# Reading a nanobody interface on ribosomal protein uS4

The surface this nanobody covers on small ribosomal subunit protein uS4 is mostly strand, bordered by loops and a bit of helix. It mixes small nonpolar side chains with acidic ones and a lysine. The structures and binding outcomes here are all predictions, with no experimental affinity data behind them.

The target, possibly a single domain of the protein, is: MHLREKQKVKKTYGLQEKQFRNYFEKAERMKGVTGENLLQLLERRLDNVVYRMGIAASRTEARQVVGHKHVSVNGKPVNIPSYLVKPGDVVAVRDGAKEHLRIKGALDAASRRGFPSWVEVDAGKQSGVFQSVPDRSDLPSDINENLIVELYSK

The starting nanobody is: QVQLVETGGGLVQAGGSLRLSCAASGNTSGISMMGWYRQAPGKQRELVAAIATYGGAVYADSVQGRFTISRDNAKNAVYLQMNSLTPEDTAVYFCNATVFRRGRPRVSEDYWGQGTQVTVSS

Modelled complex:
């Protein structure tokens, strides 16, 4: 149960054990509830934000989009999937990537489905604003992050 | 229900500078980004620069390093400082505001100013 919950979250965000443990340790040092802090750090990853904004159809695609320098953060190219996005940051598809069919298709589908409440996305401009770090209530209720905290506290 | 008024356009020689201003009035709640687009004769309107409420900004590649966008949230105003102007910058410059309204899906609405002419002579 505990290990399965950890592996589920690692797979969701595409992280290896060392990276995931590093995020857990960072979350422990932060003020607040460790489990919530962990999820919020994972949600702030640039590859995840690119996915949440609909610029890519999956987090795996989002990681590729980021790694290929197809996005900018506040006008500067960033190719680091683990870059931590801050509230107010503008994430945009760079001019050289705006005609890529996979990105256009992803944004079209996402605009029909709807975007998460903590991002503001203009699909036509292929850009968005990371408005806020999502609260725990904004994230899937079926994740039991306390099981992960208990696992690492052994 | 948002009105945008641009000022500051005009004629300038190549190498010169201009500062554009745009003020929003009306129902300004929900404005997420403000910015500038331009349209030269016979061309499509293109993004020049945009800035989010909390200061994140993006620029077209052609103006990066020459133009600076800034925002005064208390006045609901956005400014574009344009330096090292070239004749290729000649266009009508439009102020834009993007507003997000509640709903499913979240819906963006764009508001546009009337445009202000910028002419750069060689």
């Amino acid at each position: 149960m505990h290990l399965r919950e950890k592996q589920k979250v690692k797979k969701t965000y595409g992280l290896q054990e060392k990276q995931f443990r590093n995020y857990f340790e960072k979350a422990e040092r932060m003020k607040g509830v460790t489990g919530e802090n962990l999820l919020q750090l994972l949600e702030r990853r640039l590859d995840n934000v690119v996915y949440r904004m609909g610029i890519a159809a999956s987090r795996t695609e989002a990681r590729q989009v980021v790694g290929h320098k197809h996005v900018s953060v506040n006008g500067k190219p960033v190719n680091i999937p683990s870059y931590l996005v801050k509230p107010g940051d503008v994430v945009a598809v760079r001019d050289g990537a705006k005609e890529h069919l996979r990105i256009k298709g992803a944004l079209d589908a996402a605009s029909r489905r709807g975007f998460p409440s903590w991002v503001e996305v203009d699909a036509g401009k292929q850009s968005g604003v990371f408005q806020s770090v999502p609260d725990r209530s904004d994230l899937p209720s079926d994740i039991n992050e306390n099981l992960i905290v208990e696992l690492y506290s052994k | 229900q948002v009105q945008l008024v641009e000022t500051g356009g005009g004629l300038v020689q190549a190498g010169g500078s201009l500062r554009l201003s745009c003020a929003a009035s009306g129902n300004t709640s929900g404005i997420s980004m403000m910015g500038w687009y331009r349209q030269a004769p016979g061309k499509q309107r293109e993004l020049v620069a945009a800035i989010a409420t909390y200061g994140g900004a993006v620029y077209a590649d052609s103006v990066q390093g020459r133009f600076t966008i800034s925002r005064d949230n208390a006045k609901n105003a956005v400014y574009l400082q344009m330096n090292s102007l070239t004749p290729e910058d000649t266009a009508v410059y439009f102020c834009n505001a993007t507003v997000f309204r509640r709903g499913r899906p979240r819906v963006s609405e764009d508001y546009w100013g009337q445009g202000t002419q910028v002419t750069v002579s060689s």

Numbering runs sequentially along each chain and follows no antibody scheme. Each step makes one or more replacements in the parent sequence, the best design so far.

## 1. M33V

Would M33V disrupt binding to the target? Yes, predicted binding is weaker. The binder's Met33, in CDR1, rests against target Val90 and Val129, while the valine variant finds no reliable docking position. Valine is also nonpolar, but probably too short to reach this patch. Met33 stays.

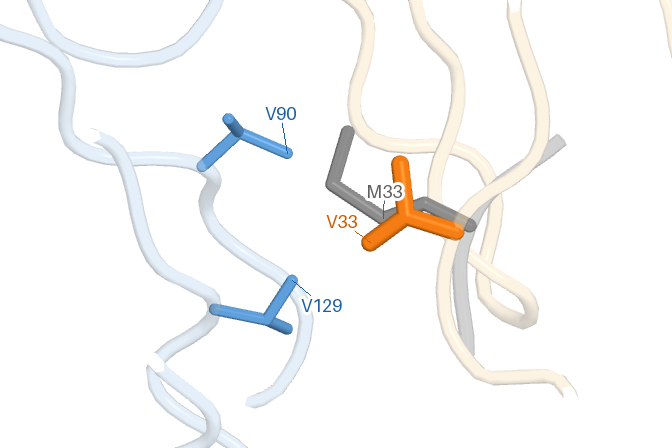
M33V is shown near Val90 and Val129, with the old side chain gray, the new one orange and target residues blue. In every panel, a dashed line is a polar contact in that particular model; some don't hold up in repeat predictions, and the text doesn't count them.

## 2. D110T

Any binding penalty from D110T? None; the prediction is a large bonus. Asp110, in CDR3, forms a salt bridge with target Lys125 but sits near the like-charged target Asp122. Threonine makes no lasting contact, so relief from repulsion seems to outweigh the lost bridge. The binder's Thr98 switches its hydrogen bond from Lys125 to Asp122, and its Leu47 and Ala50 settle against Lys125. D110T joins the parent sequence.

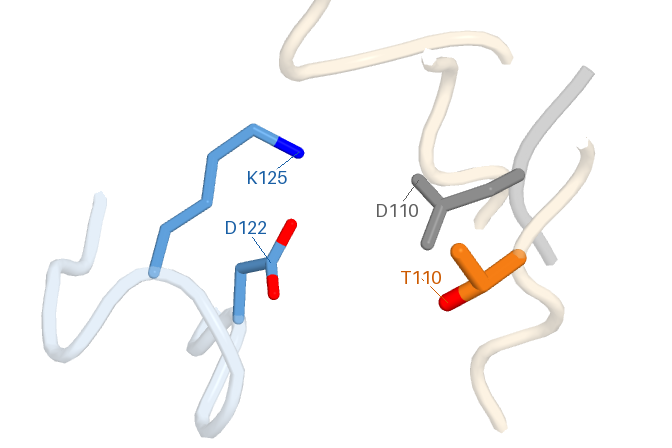
D110T is shown with target Asp122 and Lys125.

## 3. N96E

True or false: the N96E variant would outperform the parent sequence. False, it is expected to underperform badly. Asn96, in CDR3, hydrogen-bonds to target Lys125. Glutamate turns this into a salt bridge, but brings negative charge close to target Asp122, likely recreating the problem just removed. Asn96 is kept.

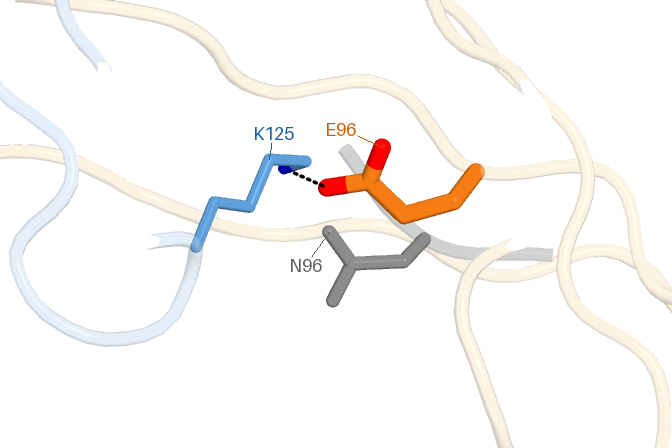
N96E is shown with target Lys125.

## 4. N96W and R106Y

What's the predicted effect of N96W with R106Y? Negative, and strongly so. These CDR3 replacements remove Asn96's hydrogen bond to target Lys125 and Arg106's salt bridge to target Glu120. No convincing complex emerges, and the blame cannot be divided. Both are dropped.

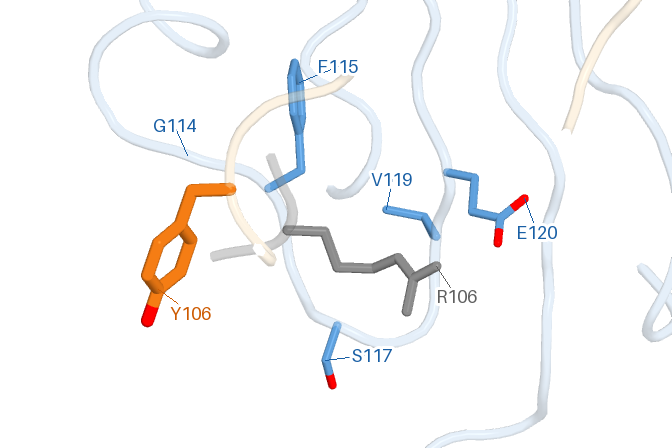
R106Y is overlaid on the parent's pose, near target Phe115, Ser117 and Glu120.

## 5. R106V

Would R106V disrupt binding? Yes, severely in the model. Arg106 touches target Ser117 as well as pairing with Glu120, whereas the short, uncharged valine holds on to neither. This parent sequence appears to rely on those contacts, and it keeps its arginine.

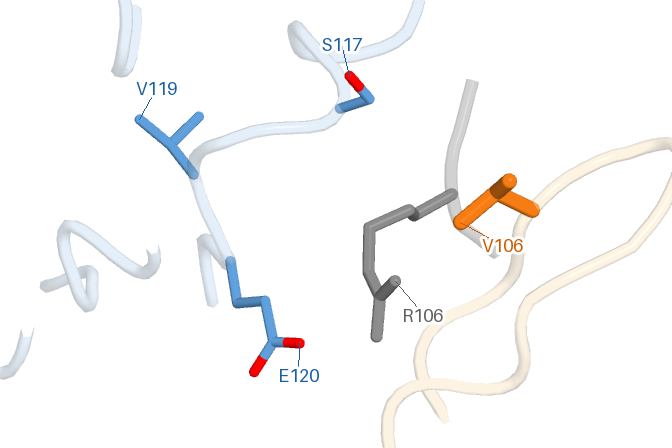
R106V is shown with target Ser117, Val119 and Glu120.

## 6. S32L

Any binding penalty from S32L? Yes, a heavy predicted penalty. Ser32, in CDR1, hydrogen-bonds to target Glu120, which a leucine side chain cannot do. The variant's placement becomes uncertain, suggesting that nothing in this setting makes up for the bond. Ser32 stays.

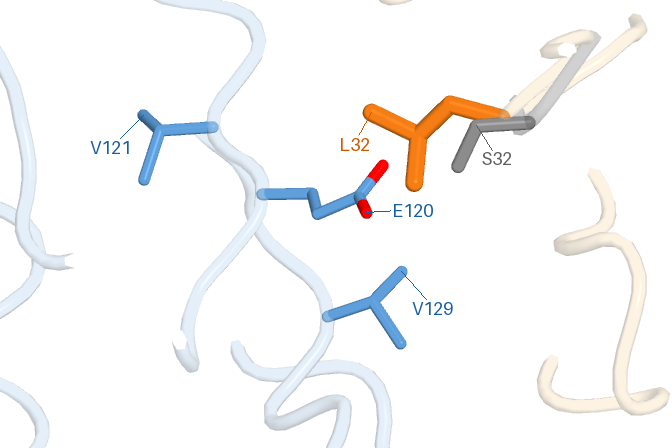
S32L is shown with target Glu120, Val121 and Val129.

## 7. M33Q and T98Y

True or false: M33Q with T98Y would beat the parent sequence. False, the pair is predicted to fall far short, with no dependable binding arrangement. Glutamine offers a polar tip to target Val90 and Val129, while tyrosine puts a bulky ring where CDR3's Thr98 hydrogen-bonds to target Asp122. Either could be responsible, and neither is kept.

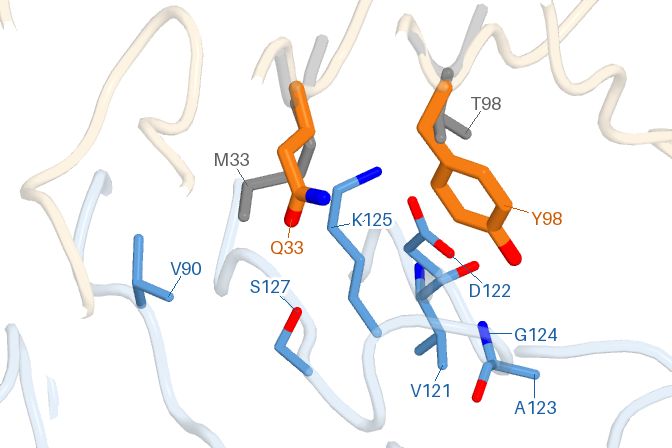
M33Q and T98Y are overlaid on the parent's pose, near target Val90, Asp122 and Lys125.

## 8. G56D, T98D and F100V

What do G56D, T98D and F100V together do to predicted binding? They weaken it greatly, leaving no trustworthy fit. Gly56, in CDR2, only grazes target Asn74 and Val90. Asp98 would place an acid beside target Asp122, and Val100 gives up the CDR3 ring lying against target Glu120 and Val121. Repulsion and lost packing are both plausible causes. All three are discarded.

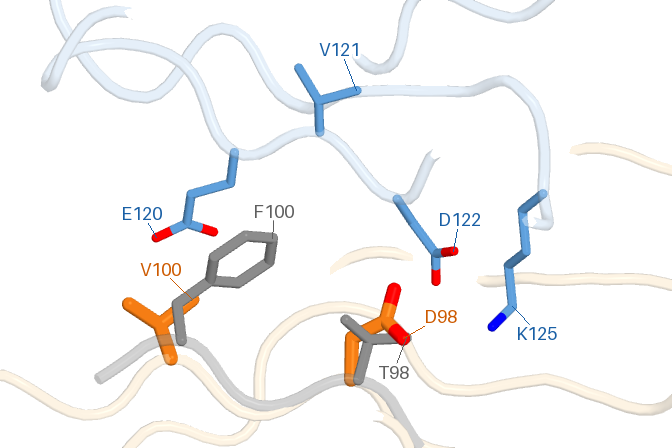
F100V and T98D are overlaid on the parent's pose, with target Glu120, Val121, Asp122 and Lys125.

## 9. A52S and P105Y

Would A52S with P105Y disrupt binding? Yes, modelled binding declines. In CDR2, Ser52 meets target Val129 more fully than alanine does. In CDR3, Pro105 sits against target Gly114, while tyrosine only brushes Gly114 and Phe115. These modest shifts do not clearly explain the result. The parent sequence stands.

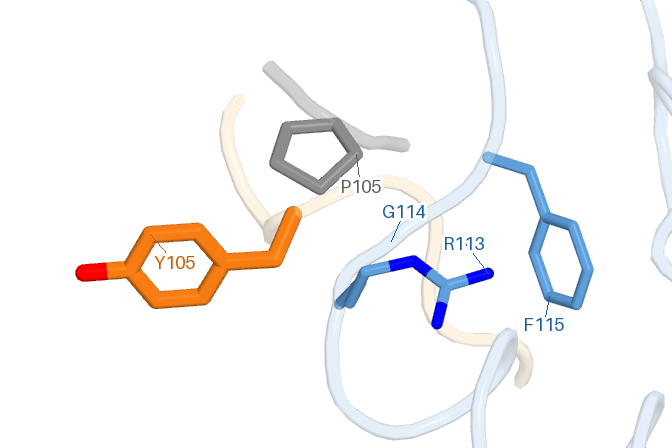
P105Y is shown with target Arg113, Gly114 and Phe115.

## 10. S32K

Any binding penalty from S32K? Yes, a large one is predicted. Lysine looks like a natural partner for target Glu120, yet it merely lies against it, with no salt bridge to replace serine's hydrogen bond. Opposite charges evidently need suitable geometry too. Ser32 remains.

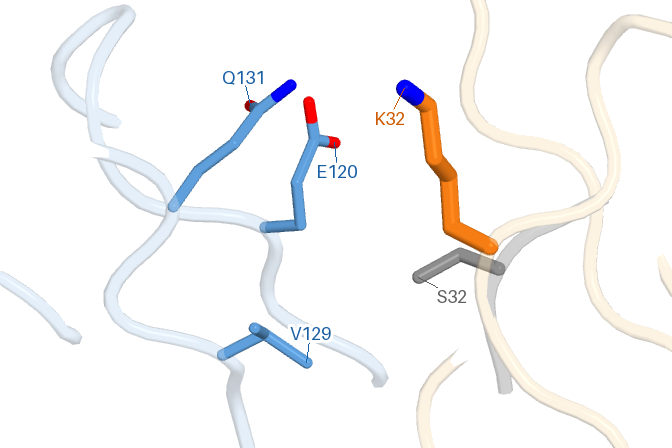
S32K is shown with target Glu120, Val129 and Gln131.

## 11. A57L

True or false: the A57L variant would bind better. False, it is expected to do much worse. Position 57, in CDR2, makes the same backbone-to-backbone hydrogen bond with target Gly75 before and after, so the contacts leave this loss unexplained. Ala57 is kept.

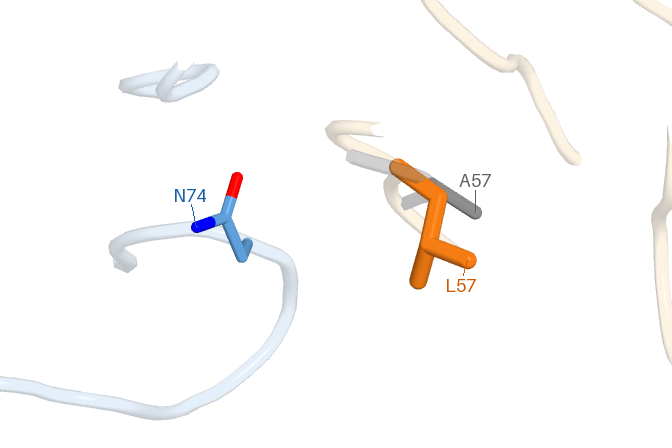
A57L is shown with target Asn74.

## 12. S32G, T98V and P105R

What's the computed effect of S32G, T98V and P105R? Negative, by a wide margin. Arg105 gains a hydrogen bond to the backbone of target Gly114, but Gly32 and Val98 lack the hydroxyls that bond to target Glu120 and Asp122, and the binder shifts position. Those losses may outweigh the gain, though no replacement is isolated. None is carried forward.

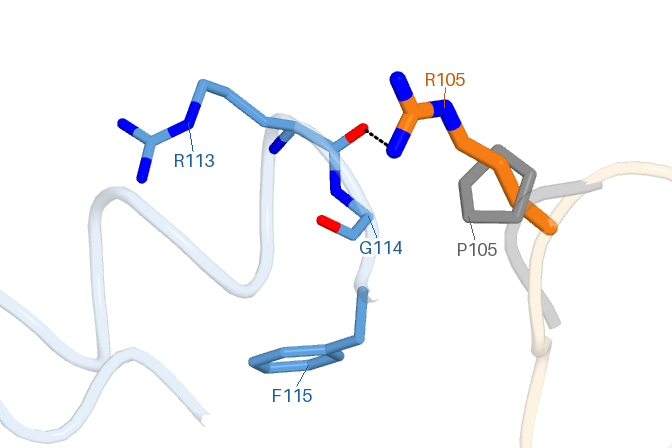
P105R is shown with target Arg113, Gly114 and Phe115.

## 13. S32L, A50F and R106Y

Would S32L, A50F and R106Y together disrupt binding? No, they enhance predicted binding. Leu32 trades serine's hydrogen bond for packing against target Glu120 and Val129. In CDR2, Phe50 extends alanine's contact with target Lys125 to Val90 and Ser127. Tyr106 loses the Glu120 salt bridge and only skims target Phe115 and Ser117.

S32L fares poorly alone in step 6, so context matters. The added ring at position 50 may compensate, but it is never tested by itself. All three enter the parent sequence.

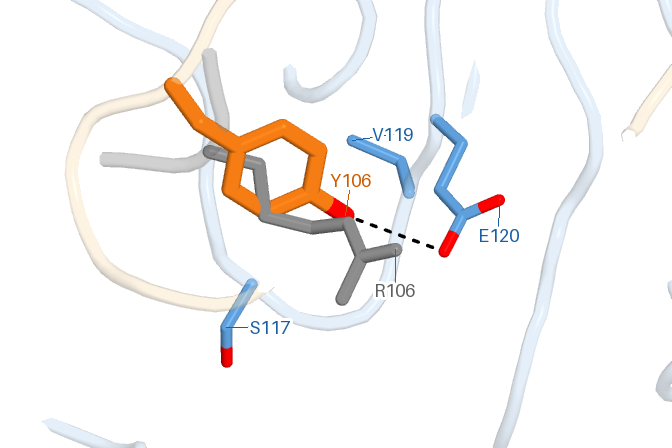
R106Y is shown with target Ser117, Val119 and Glu120.

## 14. T98R

Any binding penalty from T98R? Yes, a steep one in the prediction. Thr98 now hydrogen-bonds to both target Asp122 and Lys125, while the arginine variant has no well-defined docking position. Arginine might attract the aspartate, but is probably too long for this site and may repel the lysine. Thr98 stays.

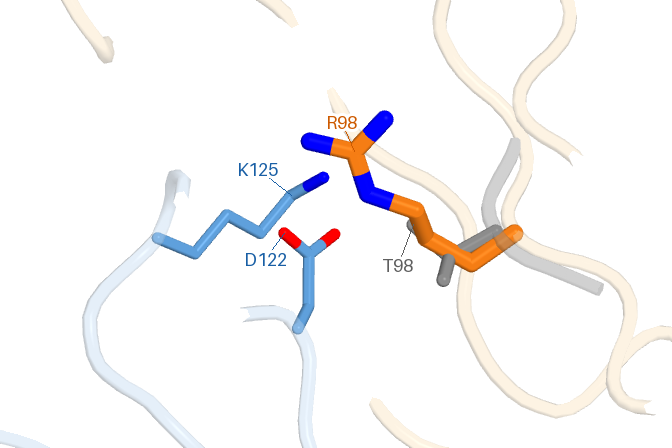
T98R is overlaid on the parent's pose, with target Asp122 and Lys125.

## 15. N96T and Y106F

True or false: N96T with Y106F would outperform the parent sequence. False, it is predicted to trail far behind, without a credible complex. Tyr106 has only faint contact with target Phe115 and Ser117, so suspicion falls on the loss of Asn96's hydrogen bond to target Lys125, though the pair cannot be separated. Both are rejected.

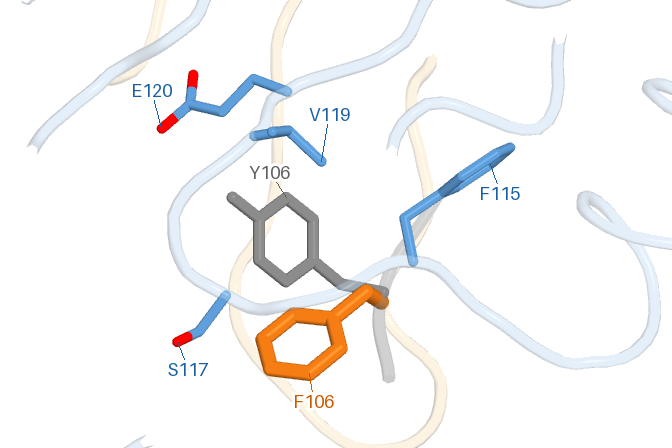
Y106F is shown with target Phe115, Ser117, Val119 and Glu120.

## 16. M33F and Y106R

What's the modelled effect of M33F with Y106R? Positive. Met33 by now touches target Ser127 and Gly128; phenylalanine keeps both and also reaches Val90, Asp122, Lys125 and Val129, although the binder's Phe50 lets go of Val90. Arg106 restores the salt bridge to target Glu120. Broader packing and charge pairing may each contribute, and both replacements are adopted.

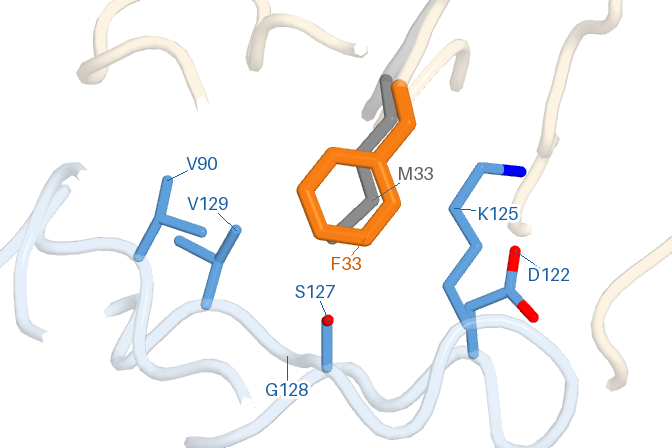
M33F is shown with target Val90, Asp122, Lys125, Ser127, Gly128 and Val129.

## 17. F50S and G56A

Would F50S with G56A disrupt binding? Yes, predicted binding drops sharply and the placement becomes unreliable. Serine removes the ring resting on target Lys125 and Ser127, while alanine adds a methyl near target Asn74 and Val90. Lost packing is a likely cause, but crowding at position 56 cannot be excluded. Neither is kept.

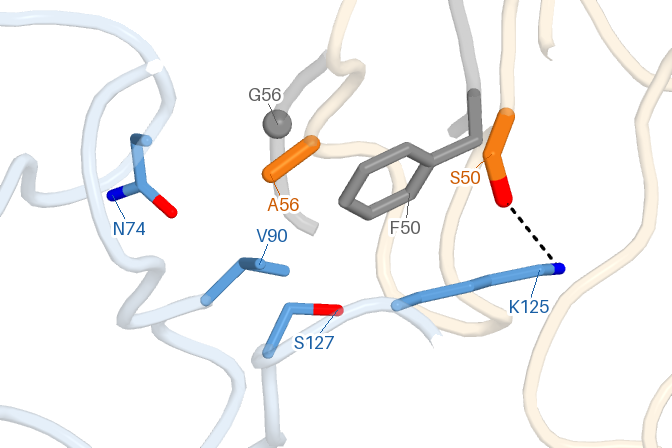
F50S and G56A are shown with target Asn74, Val90, Lys125 and Ser127.

## 18. R106N

Any binding penalty from R106N? None is predicted, and no bonus either. Asparagine gives up the salt bridge to target Glu120 and scarcely reaches Phe115. However, the binder's Arg102 takes over that bridge and hydrogen-bonds to the backbone of target Ser117. No such handover appears in step 5, which may explain the difference. The parent sequence keeps Arg106.

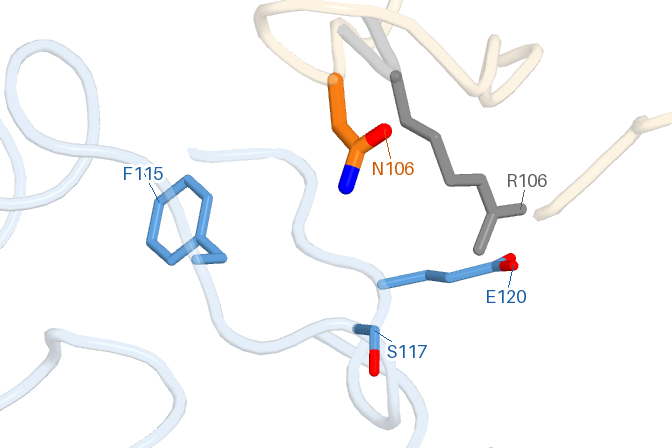
R106N is shown with target Phe115, Ser117 and Glu120.

## What the predictions favor

The best design comes from step 16 and carries S32L, M33F, A50F and D110T. It is predicted to bind far better than the start, with a confidently modelled interface.

Its sequence is: QVQLVETGGGLVQAGGSLRLSCAASGNTSGILFMGWYRQAPGKQRELVAFIATYGGAVYADSVQGRFTISRDNAKNAVYLQMNSLTPEDTAVYFCNATVFRRGRPRVSETYWGQGTQVTVSS

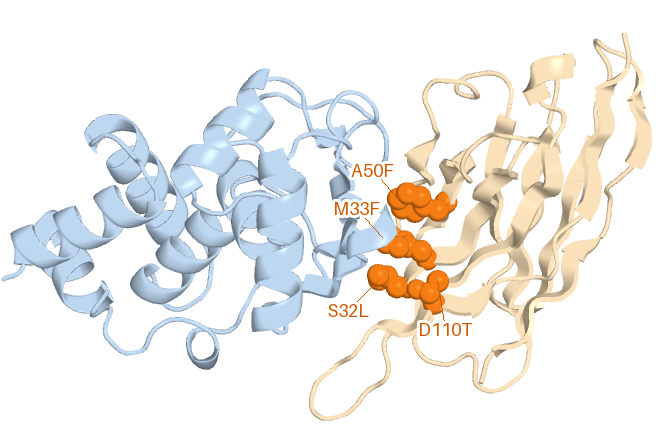
The final complex shows the target in pale blue, the binder in pale orange and the changed side chains as orange spheres.

The predictions favor large nonpolar side chains over the target's strands: Phe33 spanning Val90 to Val129, Phe50 against Lys125 and Ser127, and Phe100 against Glu120 and Val121. Leucine suits binder position 32 only alongside other replacements.

Around target Asp122 and Lys125, they favor compact, neutral side chains, with Asn96 and Thr98 supplying hydrogen bonds and Thr110 avoiding repulsion. Target Glu120 appears to welcome a CDR3 arginine, whether from position 106 or 102.

They disfavor acids near target Asp122, even ones that bridge to Lys125, as well as bulk at binder positions 57 and 98, lysine at 32, and a short or polar side chain at 33.